Designing a minibinder for a Bacteroidota leucine-rich repeat protein

The target is a leucine-rich repeat domain-containing protein from Bacteroidota, and the sequence here may be just one domain of it. Its binding site is made of loops bearing aromatic, aliphatic, polar and charged side chains.

Target sequence: MKKVFFLAASLAALAFTSCSKNDDNENKNDVPATDYQLNADGLTLVKWTNTNTTTLDMQADSKLQRVNTIGFEAFKSLNLTSIVFPNSLKEIGESAFSGTKLKGGVKFNTTSNVVFGKEAFYFSDIESVQLPYTTEISRSMFSHCYYLKEVTFGKVGVISNGAFHSCHALTQIDLKGSGVREIGEAAFASCTGLSNVYLPASVEKIGDLTFGYCKSLKSITIEALNPPTLAGDIFFGLNATQIPNIYVPAISVDDYKKAAIWSTYAAKIHPKP

Starting binder, 76 residues: MSFIEKLEILLVSMIEQGIDLEEFVKHVAKKGKSFGYEVKKIEIDGKDYLSAKNIKNPSDETLYLIKDGEAEKIEN

Here is the predicted structure of the unmutated complex.
């Protein structure tokens, strides 16, 4: 496999677990406190320090179940293959699971809104995810997740720039019922296996390059009665035979064929069955 | 997103899909010009680079070494 290297500075954060933990908890499911560092109030997991950890159930641990925030780079590049998040989870920080081996997957125990930092799962081995509610699937959140083949979307407001860039194993994106309003630039660029896309009625904006180099794309179905605003060529890098069929509400076909940028795809725009 | 950010995303696609560097430049040169950048292939000491140069400020140039199916951004 060929790899692209962009040089980036990484910030290594070192934090101490003070004596704020209650060591008289005798829960057999607890991991050793030396495996991690919490902040002073015990609500932020600052760093996972045991590089041999492969599976982790934070909800089963008497201290980790209280965590509401997983910090910046907390599990970056670790050999973690699966994780169960605590019910209290509210936030996963920037690059928290970047470079992890998450083929065993992640499990969210809450349907409450979770805030994701950019690149939260960047370059991870994650194969599937059932997302919690979130206002934003963050910038590059799943970028270079080469093995990600299934995403179940919860409610989501925005899919940000590059969120699924180079997810080669995705074959479809189903956003029905998600409520998404905006899909960012290059959000699905180089999803080379992507064949079918369903966009909900709520979608209002689609960024430049969103399906750039998606060479397997066969169909996009869009429920929106008004054509979403396109910020550029969403099919950049595709030749004429690679432009997918675009299915829109029958009453909207003429509007789509005339709308800015959409008009360049007019021959591919059809009423939904 | 800046043009340089867009270019880097597209460059990843070039590498991953095996698109020839000269063909890639043809794909992106028009888009680059519309954002005020000249994008071209240059050769320095027998090595191929992708150059993105700001037309209004030519000292603002970003270079990417293209070698062995990889791209490396050249940092100052």
């Amino acid at each position: 496999m060929k790899k692209v290297f962009f040089l980036a500075a990484s910030l290594a954060a070192l934090a101490f677990t003070s004596c704020s933990k209650n060591d008289d908890n005798e829960n057999k499911n607890d991991v050793p406190a030396t495996d991690y560092q919490l902040n002073a109030d015990g609500l932020t997991l600052v760093k996972w320090t045991n590089t041999n950890t492969t599976t982790l159930d934070m909800q089963a641990d008497s201290k980790l179940q209280r965590v509401n925030t997983i910090g910046f780079e907390a599990f970056k590049s670790l050999n973690l293959t699966s994780i169960v998040f605590p019910n209290s989870l509210k936030e996963i920080g920037e690059s928290a699971f970047s470079g992890t081996k998450l083929k065993g997957g992640v499990k969210f125990n809450t349907t409450s809104n979770v805030v994701f930092g950019k690149e939260a799962f960047y370059f991870s081995d994650i194969e599937s995810v059932q997302l919690p509610y979130t206002t934003e699937i963050s910038r590059s959140m799943f970028s270079h997740c080469y093995y990600l083949k299934e995403v179940t979307f919860g409610k989501v407001g925005v899919i940000s720039n590059g969120a699924f860039h180079s997810c080669h194993a995705l074959t479809q994106i189903d956003l029905k019922g998600s409520g998404v309003r905006e899909i960012g630039e290059a959000a699905f660029a180089s999803c080379t296996g992507l064949s079918n896309v369903y966009l909900p009625a709520s979608v209002e904006k689609i960024g430049d390059l969103t399906f750039g180099y998606c060479k397997s794309l066969k169909s996009i179905t869009i429920e929106a009665l008004n054509p979403p605003t396109l910020a550029g060529d969403i099919f950049f890098g595709l030749n004429a035979t690679q432009i997918p069929n675009i299915y829109v509400p029958a009453i909207s076909v003429d509007d789509y064929k005339k709308a800015a940028i959409w008009s360049t795809y007019a021959a591919k725009i059809h009423p939904k069955p | 997103m800046s043009f340089i950010e867009k270019l880097e995303i597209l460059l990843v696609s070039m590498i991953e899909q095996g698109i020839d560097l000269e063909e890639f430049v043809k794909h992106v040169a028009k888009k680059g010009k519309s954002f005020g950048y000249e994008v071209k292939k240059i050769e320095i000491d027998g090595k191929d680079y992708l150059s993105a140069k700001n037309i209004k400020n030519p000292s603002d140039e970003t270079l990417y070494l293209i070698k062995d199916g990889e791209a490396e951004k050249i940092e100052n």

All structures and binding effects described here are computed, not measured. Each step makes one or more substitutions in the template, meaning the best binder so far.

1. Problem: What does I9V, in helix 1, do to binding? Solution: Predicted affinity increases, and V9 enters the template. I9 lies against target H165 and A186, with a backbone hydrogen bond to H165, whereas valine keeps only the H165 packing. The smaller side chain may fit more easily, but the contacts alone do not explain the gain.

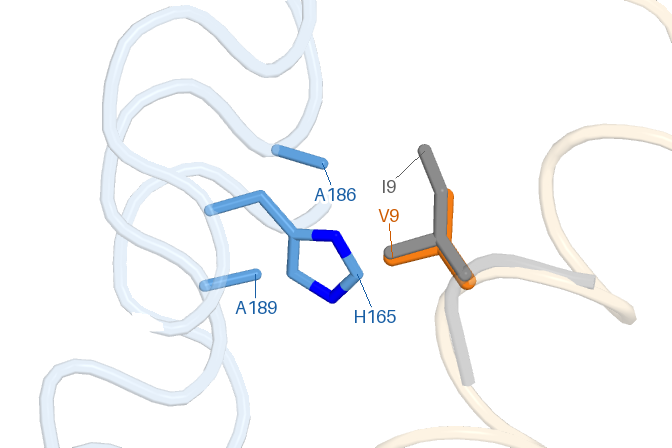
I9V beside target H165, A186 and A189, with the old side chain gray, the new one orange and target residues blue. Throughout, dashed lines are the polar contacts of just the one model drawn; the text follows the consensus of the predictions, so the two can differ.

2. Problem: How does S13A+K33L, in helices 1 and 2 respectively, fare? Solution: It ranks higher, and both substitutions are kept. Alanine gives up serine's hydrogen bond to target S190 but still rests on target Y213. Binder position 33 has no lasting contact before or after, and binder H27 leaves target F236. Both new residues suit helices, which may help, but neither can be credited separately.

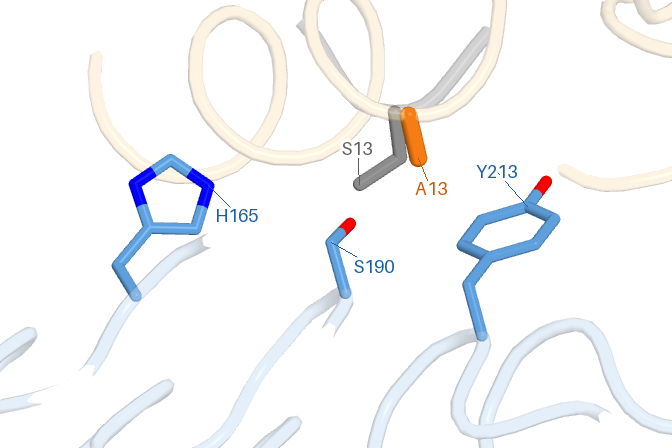
S13A with target H165, S190 and Y213.

3. Problem: What follows from L10E+A13S in helix 1? Solution: Predicted binding is greatly reduced, so the template stays. L10 nestles among target L209, Y213 and F236, and A13 also meets Y213, but the variant cannot be placed reliably. Since earlier designs accommodate S13, putting a charge into a hydrophobic patch is the likelier cause, though it is not tested alone.

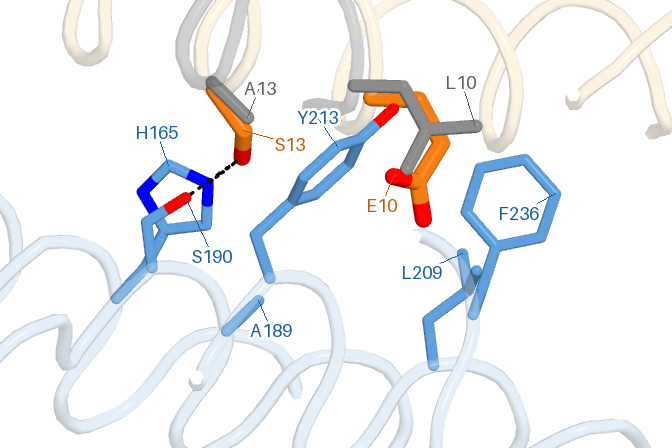
L10E+A13S with target S190, L209, Y213 and F236.

4. Problem: How does the complex respond to E16V in helix 1? Solution: The substitution is predicted to destabilize it severely and is discarded. Glutamate hydrogen-bonds to target Y146, S166 and H168, while valine retains only packing against H168. Binder V9 gains a backbone bond to target H165 and binder H27 returns to target F236, apparently too little to replace the polar network.

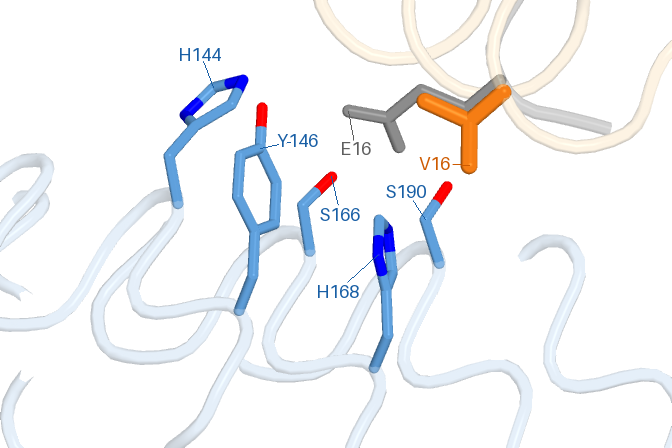
E16V with target Y146, S166 and H168.

5. Problem: What is the effect of K31Q in helix 2? Solution: Predicted affinity decreases sharply, and K31 stays. Lysine forms a salt bridge with target D208 and lies along target L209 and F236. The variant has no dependable binding geometry, plausibly because glutamine lacks both the charge and the reach.

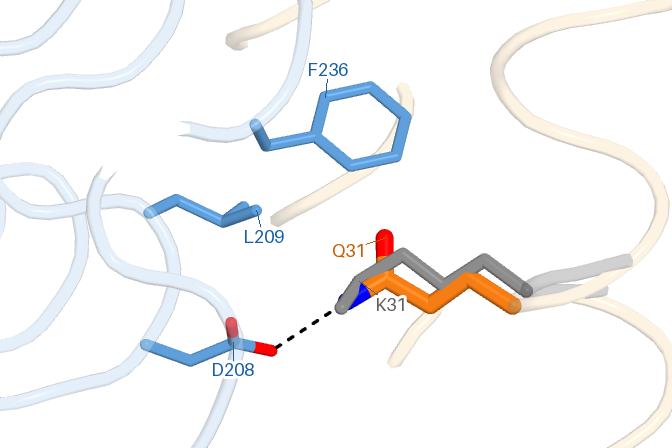
K31Q with target D208, L209 and F236.

6. Problem: Where does L10I+V12F, in helix 1, rank? Solution: It ranks lower and is dropped. The binder shifts, with I10 keeping target L209 but exchanging Y213 and F236 for E185 and A186. V12 sits against target H165, whereas F12 only grazes H144, H165 and S166. Binder M1 and V9 pick up target R139, and V9 also reaches N161, but binder M1 and K6 lose their links to target E185. Either altered branching or added bulk could drive the move.

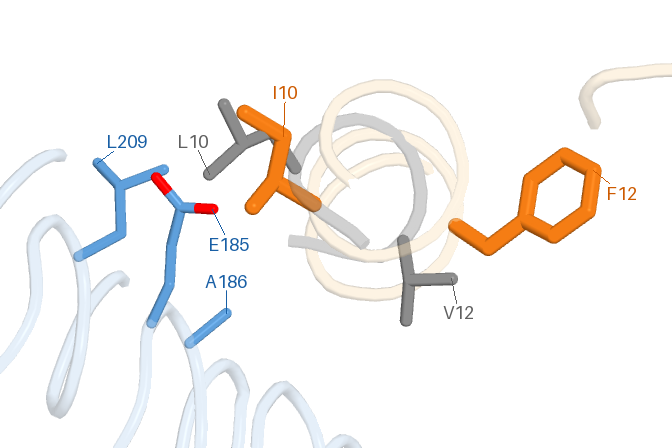
L10I+V12F with target E185, A186 and L209, the old binder overlaid on the new pose.

7. Problem: What happens with F24S+K31R in helix 2? Solution: The pair is predicted to weaken binding greatly and is not kept. In the template, F24 just brushes target Y213 and K31 pairs with target D208; the variant's placement is uncertain. Serine may remove support between the helices, or arginine may fit poorly despite its positive charge. This step cannot separate the two.

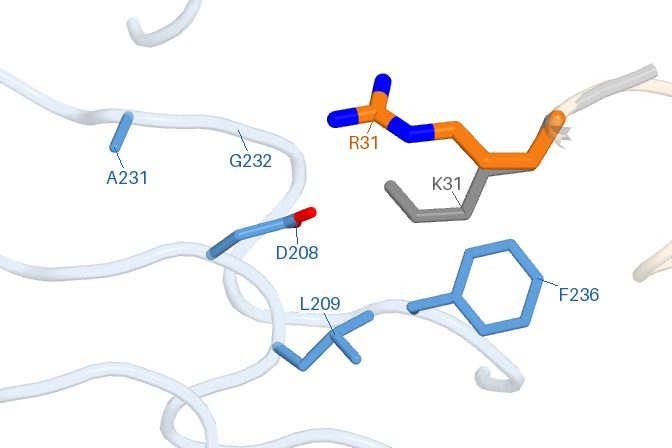
K31R with target D208, L209 and F236, the variant overlaid on the earlier design's pose.

8. Problem: How does E16M compare with the template? Solution: It ranks far lower, so E16 remains. No trustworthy bound arrangement emerges. Methionine has the length valine lacks, yet cannot reproduce glutamate's hydrogen bonds to target Y146, S166 and H168. Together, these substitutions suggest that this spot needs polar chemistry as well as reach.

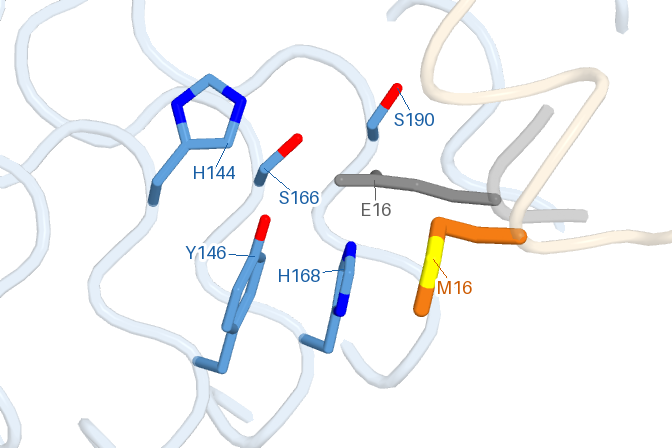
E16M with target Y146, S166 and H168.

9. Problem: What does L10F do? Solution: Predicted affinity decreases steeply, and leucine is retained. Its contacts with target L209, Y213 and F236 give way to an unresolved binding mode. Phenylalanine is also hydrophobic, so the likely difficulty is fitting a large, rigid ring into the space leucine fills.

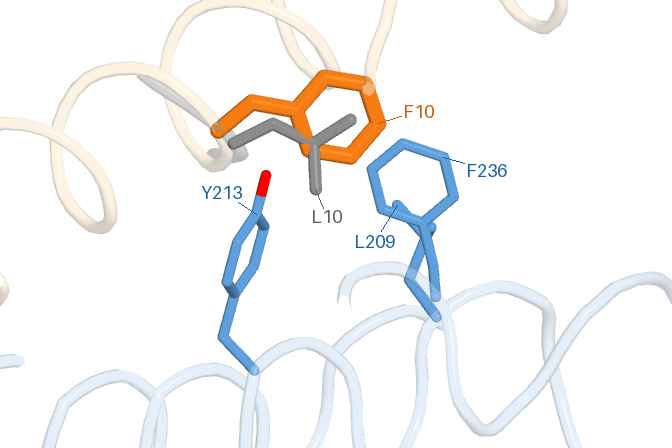
L10F with target L209, Y213 and F236.

10. Problem: What comes of H27Q in helix 2? Solution: Predicted binding is improved, and Q27 joins the template. Histidine and glutamine both hydrogen-bond to target Y213. The more flexible amide may make that bond with better geometry, although the unchanged contacts leave the reason open.

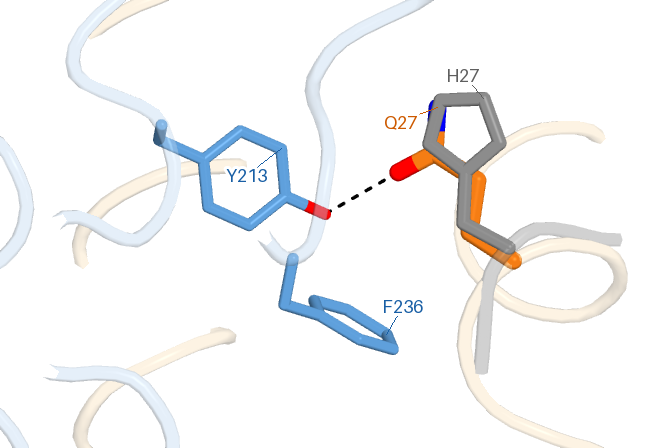
H27Q with target Y213 and F236.

11. Problem: How does K47D, in strand 2, affect binding? Solution: Predicted binding is essentially unchanged, and the template keeps K47. Neither side chain makes a persistent contact with the target, which probably explains why even a charge reversal matters so little.

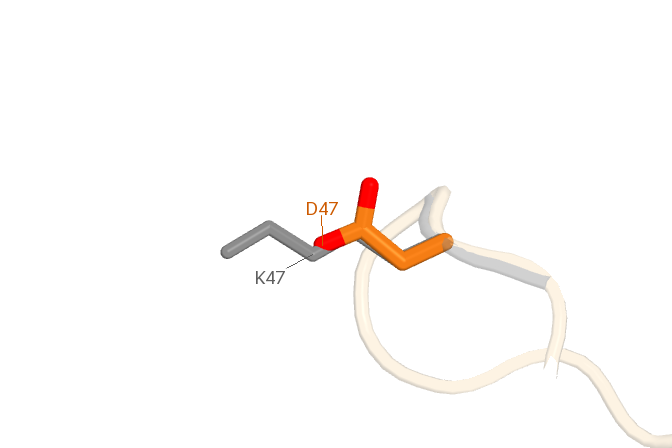
K47D, with no target residue near enough to draw.

12. Problem: What is the result of E5Y in helix 1? Solution: It is predicted to weaken binding and is set aside. Glutamate's salt bridge to target R139 disappears, while the tyrosine and binder K6 both settle against target E185. The new packing seems to be worth less than the charge pair.

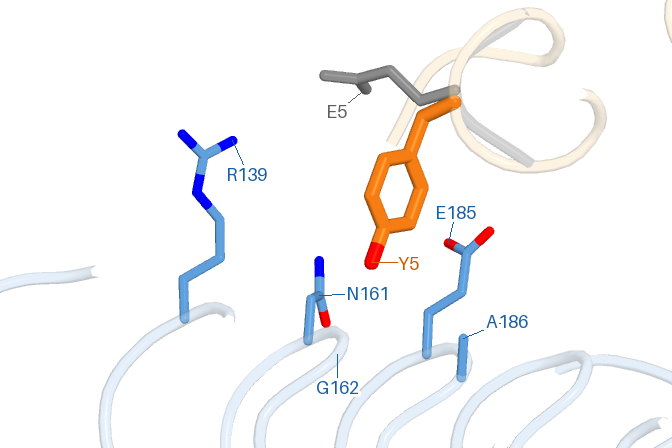
E5Y with target R139, N161 and E185.

13. Problem: How does Q17W+Q27I, spanning both helices, perform? Solution: Predicted binding is much reduced, and both glutamines stay. Q17 lies against target T192 and K215 and hydrogen-bonds to the backbone of target Y213, a residue Q27 also bonds to. The variant finds no reliable position. Lost hydrogen bonds or tryptophan's bulk could be responsible, and neither substitution is isolated.

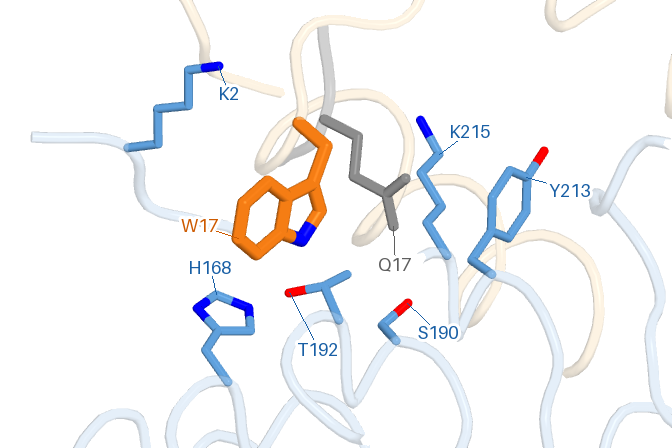
Q17W with target T192, Y213 and K215.

14. Problem: What does K31Q do now that the template carries Q27? Solution: It is again predicted to destabilize the complex strongly and is rejected. This time glutamine is seen skimming target D208, L209 and F236, without lysine's salt bridge or close packing. That supports the inference that charge and reach matter here.

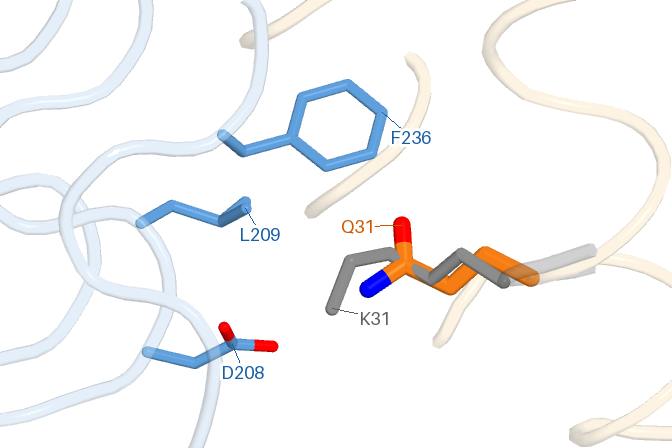
K31Q beside target D208, L209 and F236.

15. Problem: Where does A13Q rank? Solution: It ranks far lower, leaving A13 in place. Alanine fits against target Y213, while the variant yields no convincing complex. Both serine and alanine are accommodated here, so crowding is a better explanation than polarity.

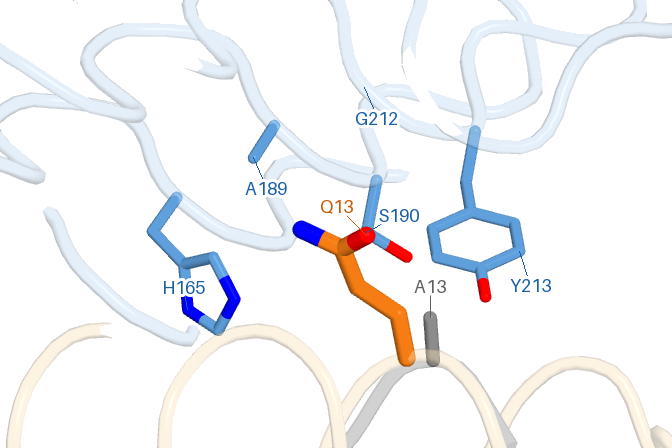
A13Q with target H165, S190 and Y213.

16. Problem: What is the effect of Q17F in helix 1? Solution: Predicted affinity decreases, and Q17 is kept. The ring contacts target T192, Y213 and K215 but cannot make glutamine's hydrogen bond to the Y213 backbone. Binder E16 also loses its bond to target Y146. Aromatic packing apparently does not repay these polar losses.

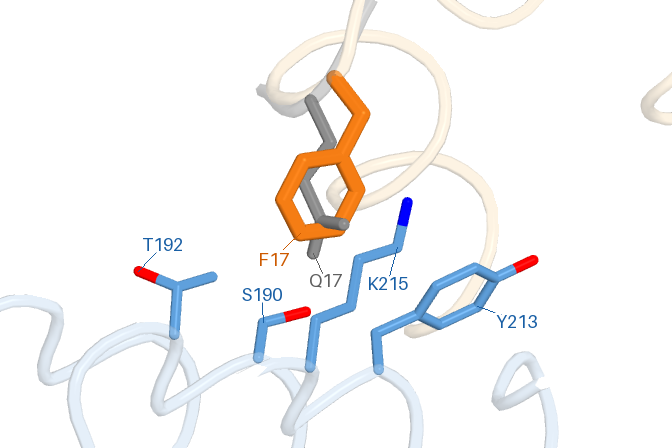
Q17F with target T192, Y213 and K215.

The best design overall is the template from step 10, carrying I9V+S13A+H27Q+K33L. It ranks far higher than the starting binder, and its interface is predicted with confidence.

Final sequence: MSFIEKLEVLLVAMIEQGIDLEEFVKQVAKKGLSFGYEVKKIEIDGKDYLSAKNIKNPSDETLYLIKDGEAEKIEN

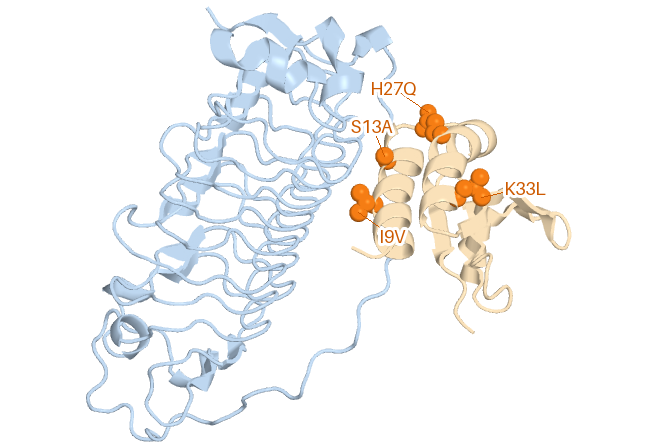
The whole final complex, with the target pale blue, the binder pale orange and side chains that differ from the start as orange spheres.

For this target, the predictions favor a closely fitted hydrophobic center. Binder L10 meets target L209, Y213 and F236, flanked by compact V9 and V12 against target H165 and a small A13 against Y213. Binder I19 and V28 add packing on target Y213 and F236 respectively, though neither is varied.

Around that center, they favor matched polar partners: binder E16 for target Y146, S166 and H168, binder K31 for target D208, binder E5 for target R139, and glutamines at binder positions 17 and 27 for target Y213. Binder K6, also untested, forms salt bridges with target E185 and D208. The predictions argue against bulk at binder positions 10 and 13, probably against charge at 10, and against neutralizing K31 or trading the polar bonds at 5, 16 and 17 for hydrophobic packing.